# Nanobody variants against a thioredoxin family protein

The target is a thioredoxin family protein from Bacillales.

Target sequence: MNEWTKEQFLKRLEKGDSGTLYLYTPLCGTCKVAGKMVEVLHEMFPKLSMGKADVNYLPDLAGKFQIESVPCLLLFKNGEVIEKIYAFYSVPFLYEKLTSL

Starting nanobody, numbered sequentially along the chain: QVQLQESGGGLVQAGGSLRLSCTTSGRLASNALLSWFRQAPGEEREFVGAISVGDGPTYYADSVKGRFTISRDNAKNTFYLQMNSLKTEDTAVYYCAALELVDIGGELGLMEYWGQGTQVTVSS

Predicted starting complex, target first:
């Protein structure tokens, strides 16, 4: 997955893309493993727009979408953020979420 | 420790069919995801399809939709890839994988189990 800036993410929403933004910080102990899970899911959904970002560099976005913690997976569909996921539960749980996008 | 072993690969003519099997040794959680991937020489690994160990939908890559079917037999600890209308582009080593995520709310652990691969060669 590519690292996205705020501008890159917002452009994908403007284009009406569907996909995810994975939010992390470098000091988040669970974010490395959660990030790898999202990377594997990206292999299963190559047509989705999927990126990642260090939330420390996205304060406006974190405020706008009320990001409360990391790891966080933002789901967007047809250019609109439709869901925030903090509890990843299981691989089939996330897989099924991504099939709906 | 869970181990996966593929079988059923071989040489087949274009337009033909082949059924791959993946047998698991050991116990997977009912919420694990079972997948097929493939890799042709010089290419990146490509997702083929998936099925959950529990109840859930199957999912297929666009390149194989309508031609490939995933099924499982829990009594035999085996899941299958039925490949129909094969094309030369389907030539690859096929891998089965099982993925399970444990304790996301506490200690996060991703368990990845991969088979050694089975060669499928589609001749024109």

All structures and changes in binding described here are predicted by computation, not measured.

Variant 1. The starting design is the first reference, and L33M alters its CDR1, where Leu33 rests against Met44, Val91 and Pro92 of the target. The edit is predicted to destabilize the complex and is not kept. No reliable pose emerges for this variant, so contacts cannot explain the loss.

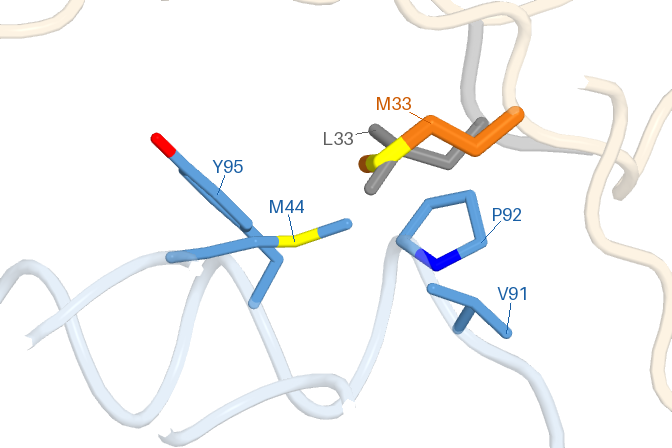
The L33M edit, with the old side chain in gray, the new one in orange, and target residues Met44, Val91, Pro92 and Tyr95 in blue. Here and below, any dashes link polar atoms that lie close in one sampled model; the text follows the consensus of the predictions, so the two can differ.

Variant 2. P57K replaces a CDR2 proline that only grazes the target's Glu96. With this edit the binder's predicted affinity falls, and the reference stands. A lysine might be expected to pair with the glutamate, but the modelled pose is too uncertain to show whether it does.

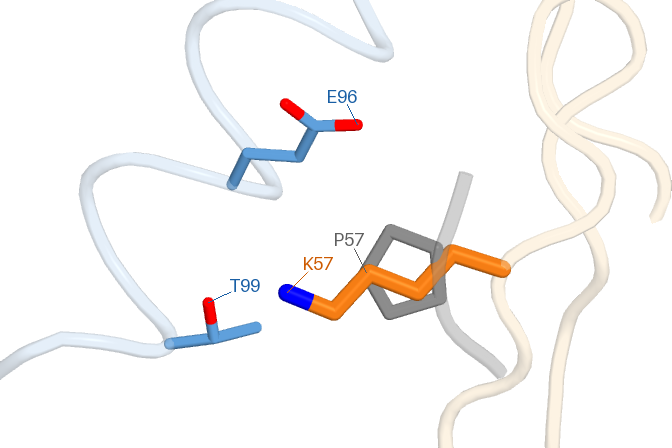
P57K, laid onto the earlier design's pose, with target residues Glu96 and Thr99.

Variant 3. L33M/L99F/G109E joins the CDR1 methionine to two CDR3 edits. In the reference, Leu33 meets the target's Met44, Val91 and Pro92, Leu99 lies against its Val91, and Gly109 brushes its Val33. The modelled grip on the target tightens greatly, and this variant becomes the reference. Met33 keeps the leucine's partners and adds target Tyr95, Phe99 settles on target Val40 and Met44, and Glu109 only skims target Val33 and Lys36. The binder's Leu101 leaves target Ser90, and its Glu112 loses a salt bridge to target Lys36. Fuller coverage of the hydrophobic patch probably outweighs these losses. No edit can be credited alone, although the setback with L33M by itself suggests that its companions matter.

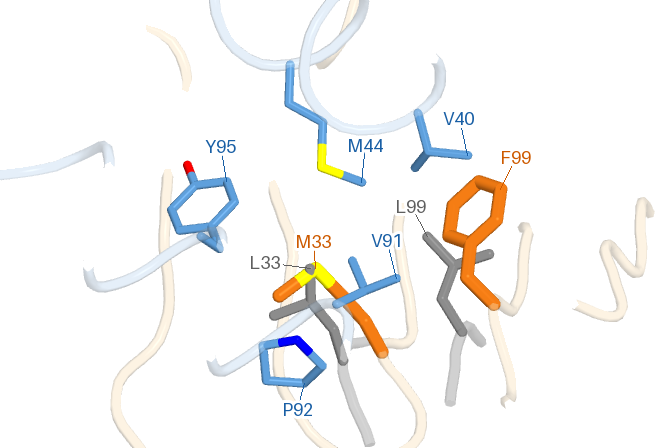
L33M and L99F among target residues Val40, Met44, Val91, Pro92 and Tyr95.

Variant 4. S52Y puts an aromatic ring in CDR2, where the small Ser52 sits against the target's Pro92. The computed result is a less stable complex, and serine stays. Tyr52 still touches that proline and adds a hydrogen bond to its backbone. The cost of fitting a ring into a close contact may exceed what the bond returns.

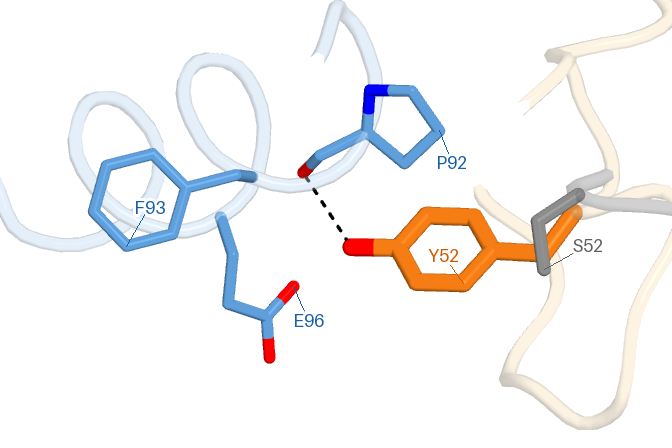
S52Y beside target residues Pro92, Phe93 and Glu96.

Variant 5. Y59V shortens a CDR2 tyrosine that lies on the target's Tyr95 and Glu96 and hydrogen bonds to the latter. Predicted affinity drops, so the reference is unchanged. Val59 reaches only Tyr95. The binder's Pro57 now meets target Glu96, while its Asp62 loses a salt bridge to target Lys47. Valine probably offers too little surface to replace a ring against this helix.

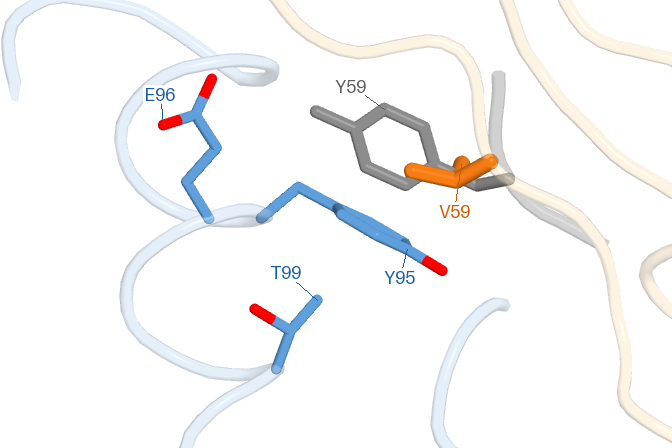
Y59V with target residues Tyr95, Glu96 and Thr99.

Variant 6. Y59W exchanges the same tyrosine, with its contacts to target Tyr95 and Glu96, for a larger aromatic residue. The variant's grip is predicted to tighten, and it becomes the reference. Trp59 lies against the target's Pro92 and Tyr95 and still hydrogen bonds to Glu96. The indole supplies a broader face while retaining a donor, which plausibly explains why tryptophan ranks above tyrosine here and valine below it.

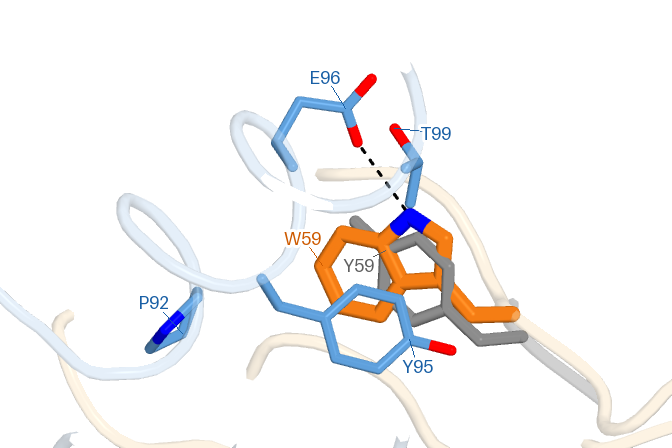
Y59W with target residues Pro92, Tyr95, Glu96 and Thr99.

Variant 7. A32V enlarges a CDR1 alanine that makes only glancing contact with the target's Pro92. The edit strongly destabilizes the modelled complex and is dropped. Val32 touches the proline just as lightly, so the contacts do not account for the loss. One possibility is that a branched side chain disturbs the loop that presents the binder's Met33.

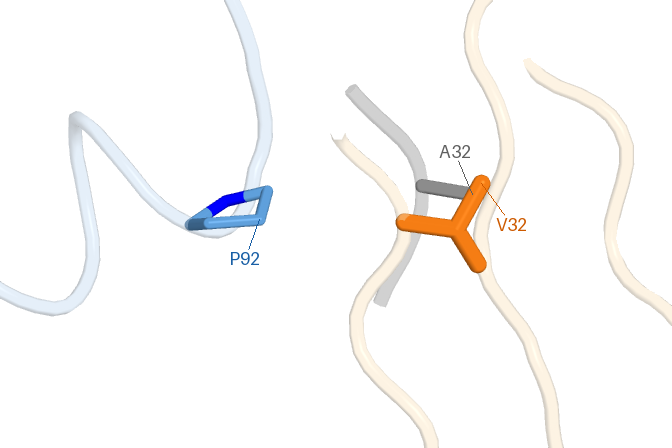
A32V near target residue Pro92.

Variant 8. D55S removes a charge from CDR2, at an aspartate with no lasting contact to the target. The binder's computed affinity rises, and this variant is the new reference. Ser55 makes no persistent contact either, and the hydrogen bond from the binder's Trp59 to target Glu96 disappears. The contacts leave the gain unexplained, though a change in loop preference or less repulsion from acidic target residues could contribute.

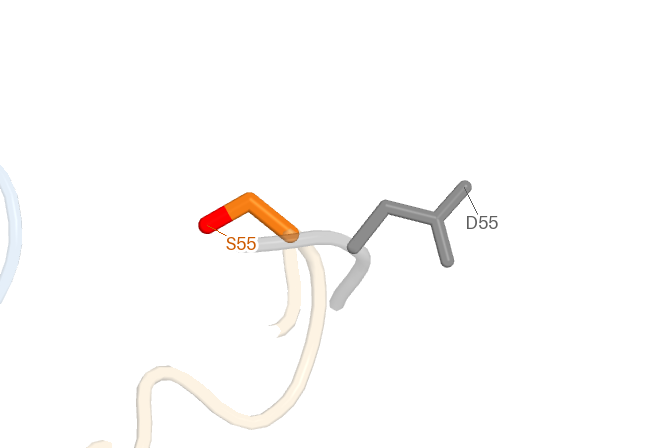
D55S, with no target residue close enough to be drawn.

Variant 9. L101R places a charged side chain in CDR3, where Leu101 leans on the target's Met37. The predicted grip loosens, and leucine is retained. Arg101 keeps the Met37 contact, reaches target Tyr89 and hydrogen bonds to its backbone, while the binder's Phe37 gains contact with target Glu43. These additions may not repay the cost of stripping water from an arginine beside a nonpolar surface.

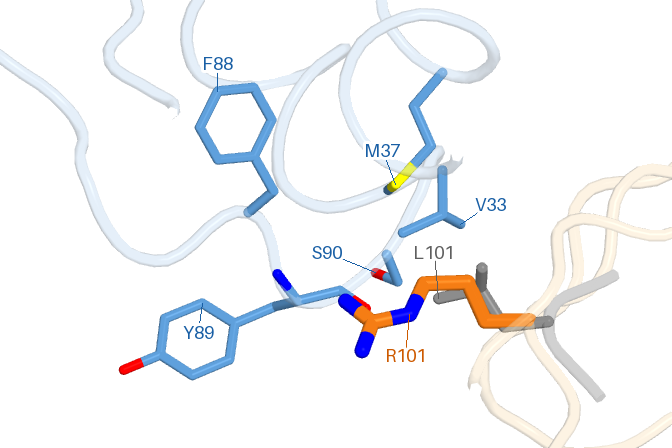
L101R with target residues Val33, Met37, Phe88, Tyr89 and Ser90.

Variant 10. S52W installs the largest side chain in place of the serine that abuts the target's Pro92. The complex is predicted to be much less stable, and the reference stands. Trp52 contacts the same proline and gains no other partner. Taken with S52Y, this suggests that the site has little room for a ring.

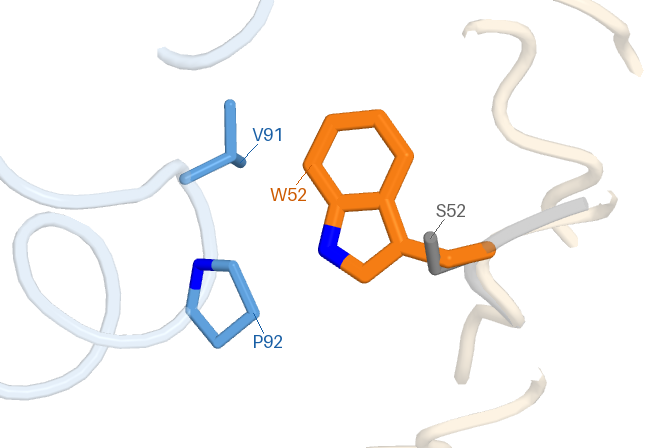
S52W, with the old binder laid onto the new pose, beside target residues Val91 and Pro92.

Variant 11. F99R replaces the CDR3 phenylalanine that covers the target's Val40 and Met44. Predicted affinity falls sharply, so phenylalanine stays. Arg99 still touches Val40 and forms a salt bridge with target Glu43, but it gives up Met44. An ion pair is apparently a poor substitute for an aromatic ring on this hydrophobic surface.

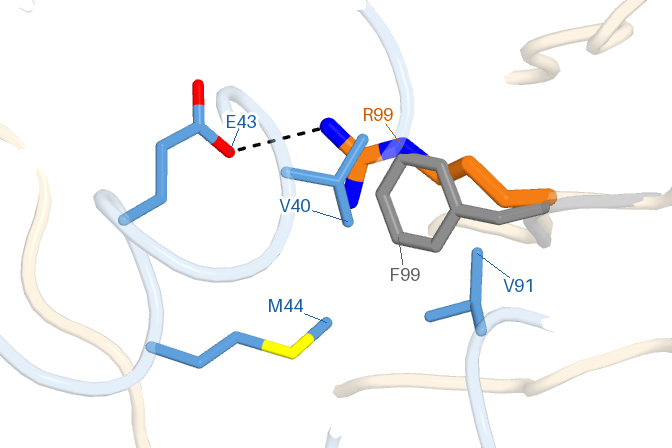
F99R with target residues Val40, Glu43, Met44 and Val91.

Variant 12. S52V/W59Y/L110A alters CDR2 and CDR3 together. In the reference, Ser52 touches target Pro92, Trp59 touches target Tyr95, and Leu110 spans target Lys36 and Met37. The modelled grip loosens greatly, and none of the edits is kept. Val52 stays on Pro92 and Tyr59 adds packing and a hydrogen bond with target Glu96, but Ala110 no longer reaches Met37. Elsewhere, the binder's Phe37 trades target Met44 for Glu43, its Asp62 loses the salt bridge to target Lys47, and its Asn31 and Glu112 meet target Ser90 and Lys36, respectively. Thinner coverage of the target's methionines is a plausible cause, although the edits cannot be separated.

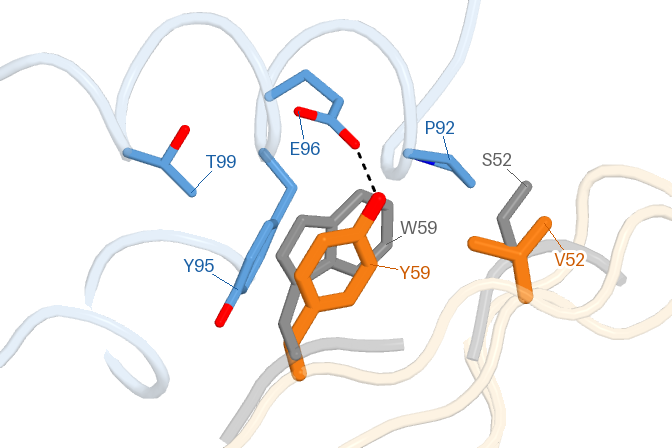
W59Y and S52V with target residues Pro92, Tyr95, Glu96 and Thr99.

Variant 13. S52T/W59Y/M111E again changes the residues facing target Pro92 and Tyr95, now with a CDR3 methionine that has no regular partner on the target. The combination is computed to destabilize the complex severely and is set aside. Thr52 keeps the proline contact, Tyr59 lies on target Tyr95 and Glu96 with a hydrogen bond to the latter, and Glu111 makes no stable contact. The binder's Asn31 also gains target Ser90. Nothing in these contacts explains so large a loss, which might reflect crowding at position 52, the smaller ring at 59 or an altered CDR3 conformation.

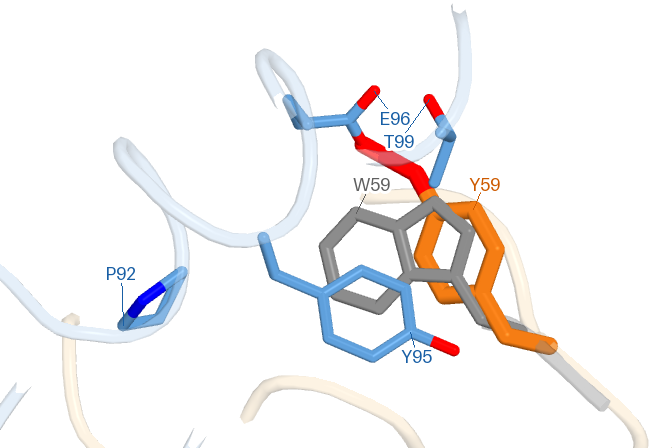
W59Y with target residues Pro92, Tyr95, Glu96 and Thr99.

Variant 14. L110V trims the CDR3 leucine that lies across the target's Lys36 and Met37. The binder's expected affinity declines, and the reference is unchanged. Val110 holds Lys36 but loses Met37, while the binder's Glu112 regains its salt bridge to Lys36. Alanine at this position also misses the methionine, so the reach of leucine appears to matter.

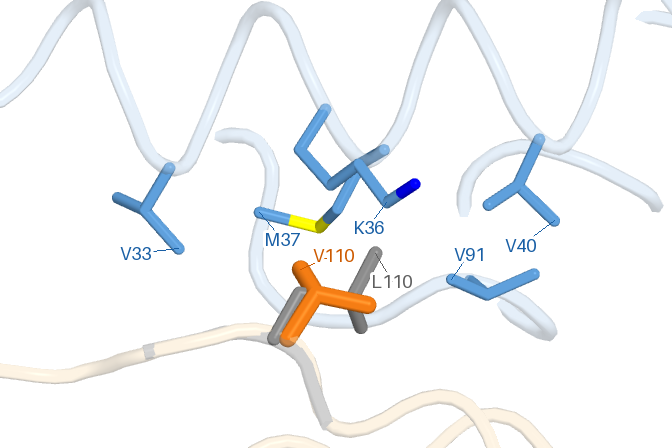
L110V with target residues Val33, Lys36, Met37, Val40 and Val91.

Variant 15. A32L puts a longer side chain in place of the CDR1 alanine that just reaches target Pro92. The predicted grip slackens markedly, and alanine stays. Leu32 itself hardly engages the proline. The binder's Met33 loses target Val91, which its Phe99 picks up, and its Ser52 comes away from Pro92. Together with A32V, this suggests that bulk at position 32 unsettles nearby residues without adding useful contact.

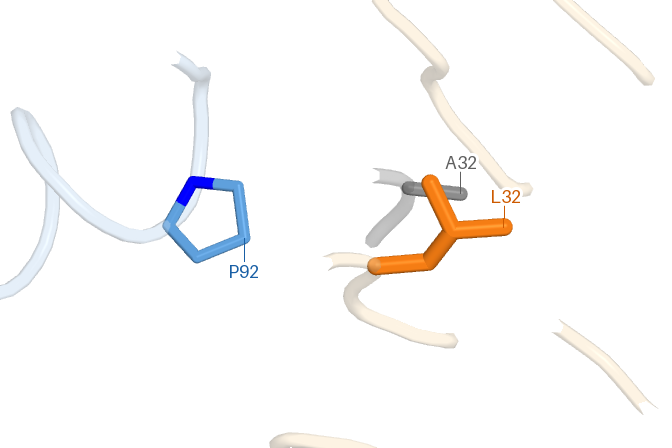
A32L near target residue Pro92.

Variant 16. S52M sets a long, flexible side chain where serine meets the target's Pro92. The edit destabilizes the predicted complex and is not carried forward. Met52 touches the proline and finds nothing further. Since a flexible chain loses ground as the rings do, the likely preference is for a small residue.

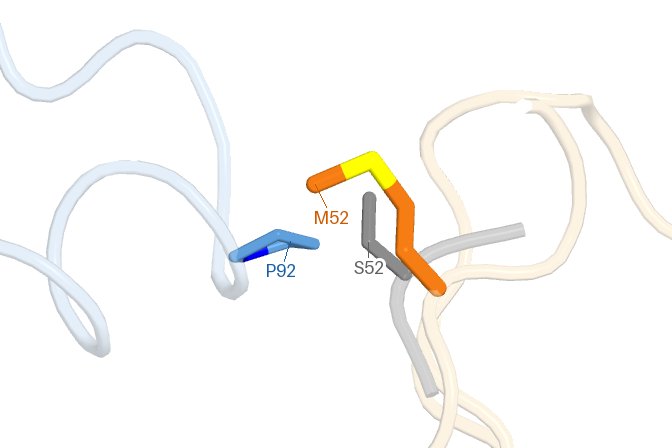
S52M beside target residue Pro92.

Variant 17. L110E substitutes an acid for the leucine that rests on target Lys36 and Met37. Computed affinity falls steeply, and leucine is retained. The variant cannot be placed on the target with confidence, so no pairing with Lys36 can be claimed. A reasonable inference is that this site calls for nonpolar contact with the methionine and the lysine's hydrocarbon stem.

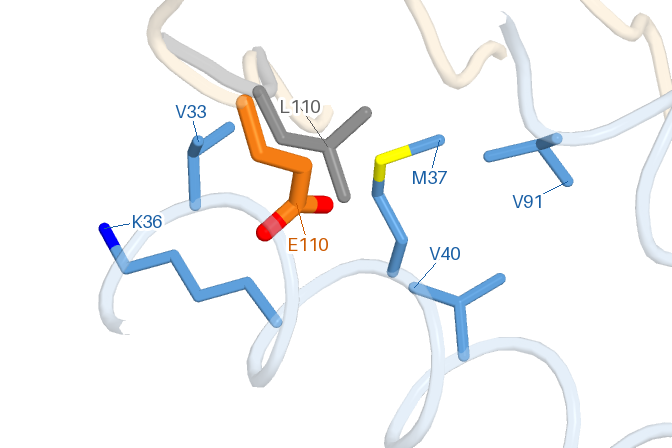
L110E, laid onto the earlier design's pose, with target residues Val33, Lys36, Met37, Val40 and Val91.

Variant 18. P57K/W59Y/I104R adds positive charges to CDR2 and CDR3 and returns tyrosine to position 59. In the reference, Trp59 lies on target Tyr95, while neither Pro57 nor Ile104 touches the target consistently. The modelled grip neither tightens nor loosens appreciably, and the reference stands. Lys57 forms a salt bridge with target Glu96, Tyr59 contacts Tyr95 and Glu96 and hydrogen bonds to the latter, and Arg104 finds no steady partner. The new polar contacts may offset the loss of tryptophan, but P57K alone is unfavorable in the starting design, so the lysine cannot be assumed to help.

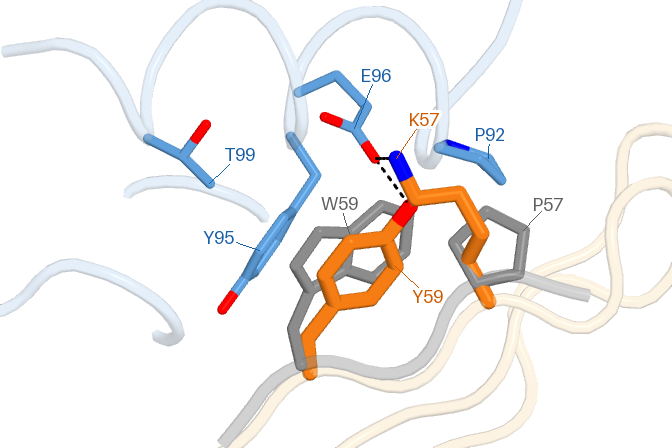
W59Y and P57K with target residues Pro92, Tyr95, Glu96 and Thr99.

The best design overall is variant 8, which carries L33M/D55S/Y59W/L99F/G109E. It is predicted to bind far better than the start, and its interface is modelled with confidence.

Final sequence: QVQLQESGGGLVQAGGSLRLSCTTSGRLASNAMLSWFRQAPGEEREFVGAISVGSGPTWYADSVKGRFTISRDNAKNTFYLQMNSLKTEDTAVYYCAAFELVDIGGELELMEYWGQGTQVTVSS

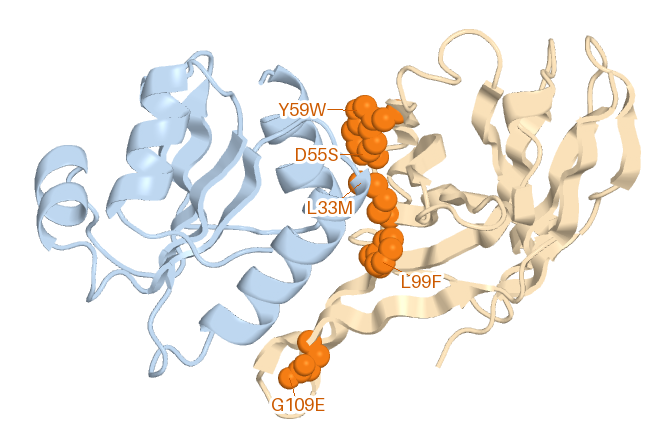
The whole final complex, with the target in pale blue, the binder in pale orange and the side chains that differ from the start as orange spheres.

The predictions favor a binder that covers the target's largely nonpolar helical surface at Met37, Val40, Met44, Val91, Pro92 and Tyr95. At its center, target Met44 is surrounded by the binder's Met33 and Phe99 and its framework residues Phe37 and Phe47. Methionine at binder position 33 is supported only in company with Phe99 and Glu109. Position 59 does best with a broad aromatic ring against target Tyr95, and positions 101 and 110 with leucines that reach target Met37. Salt bridges from the binder's Arg45 and Asp62 to target Glu43 and Lys47 complete the interface, though neither is tested directly.

The predictions also favor small residues at binder positions 32 and 52, next to target Pro92, and serine over aspartate at 55. They disfavor added bulk at 32 or 52, shorter side chains at 59 or 110, and charges in place of the hydrophobic residues at 99, 101 and 110. Against this target, a new hydrogen bond or salt bridge is not expected to make up for crowding or for lost nonpolar contact.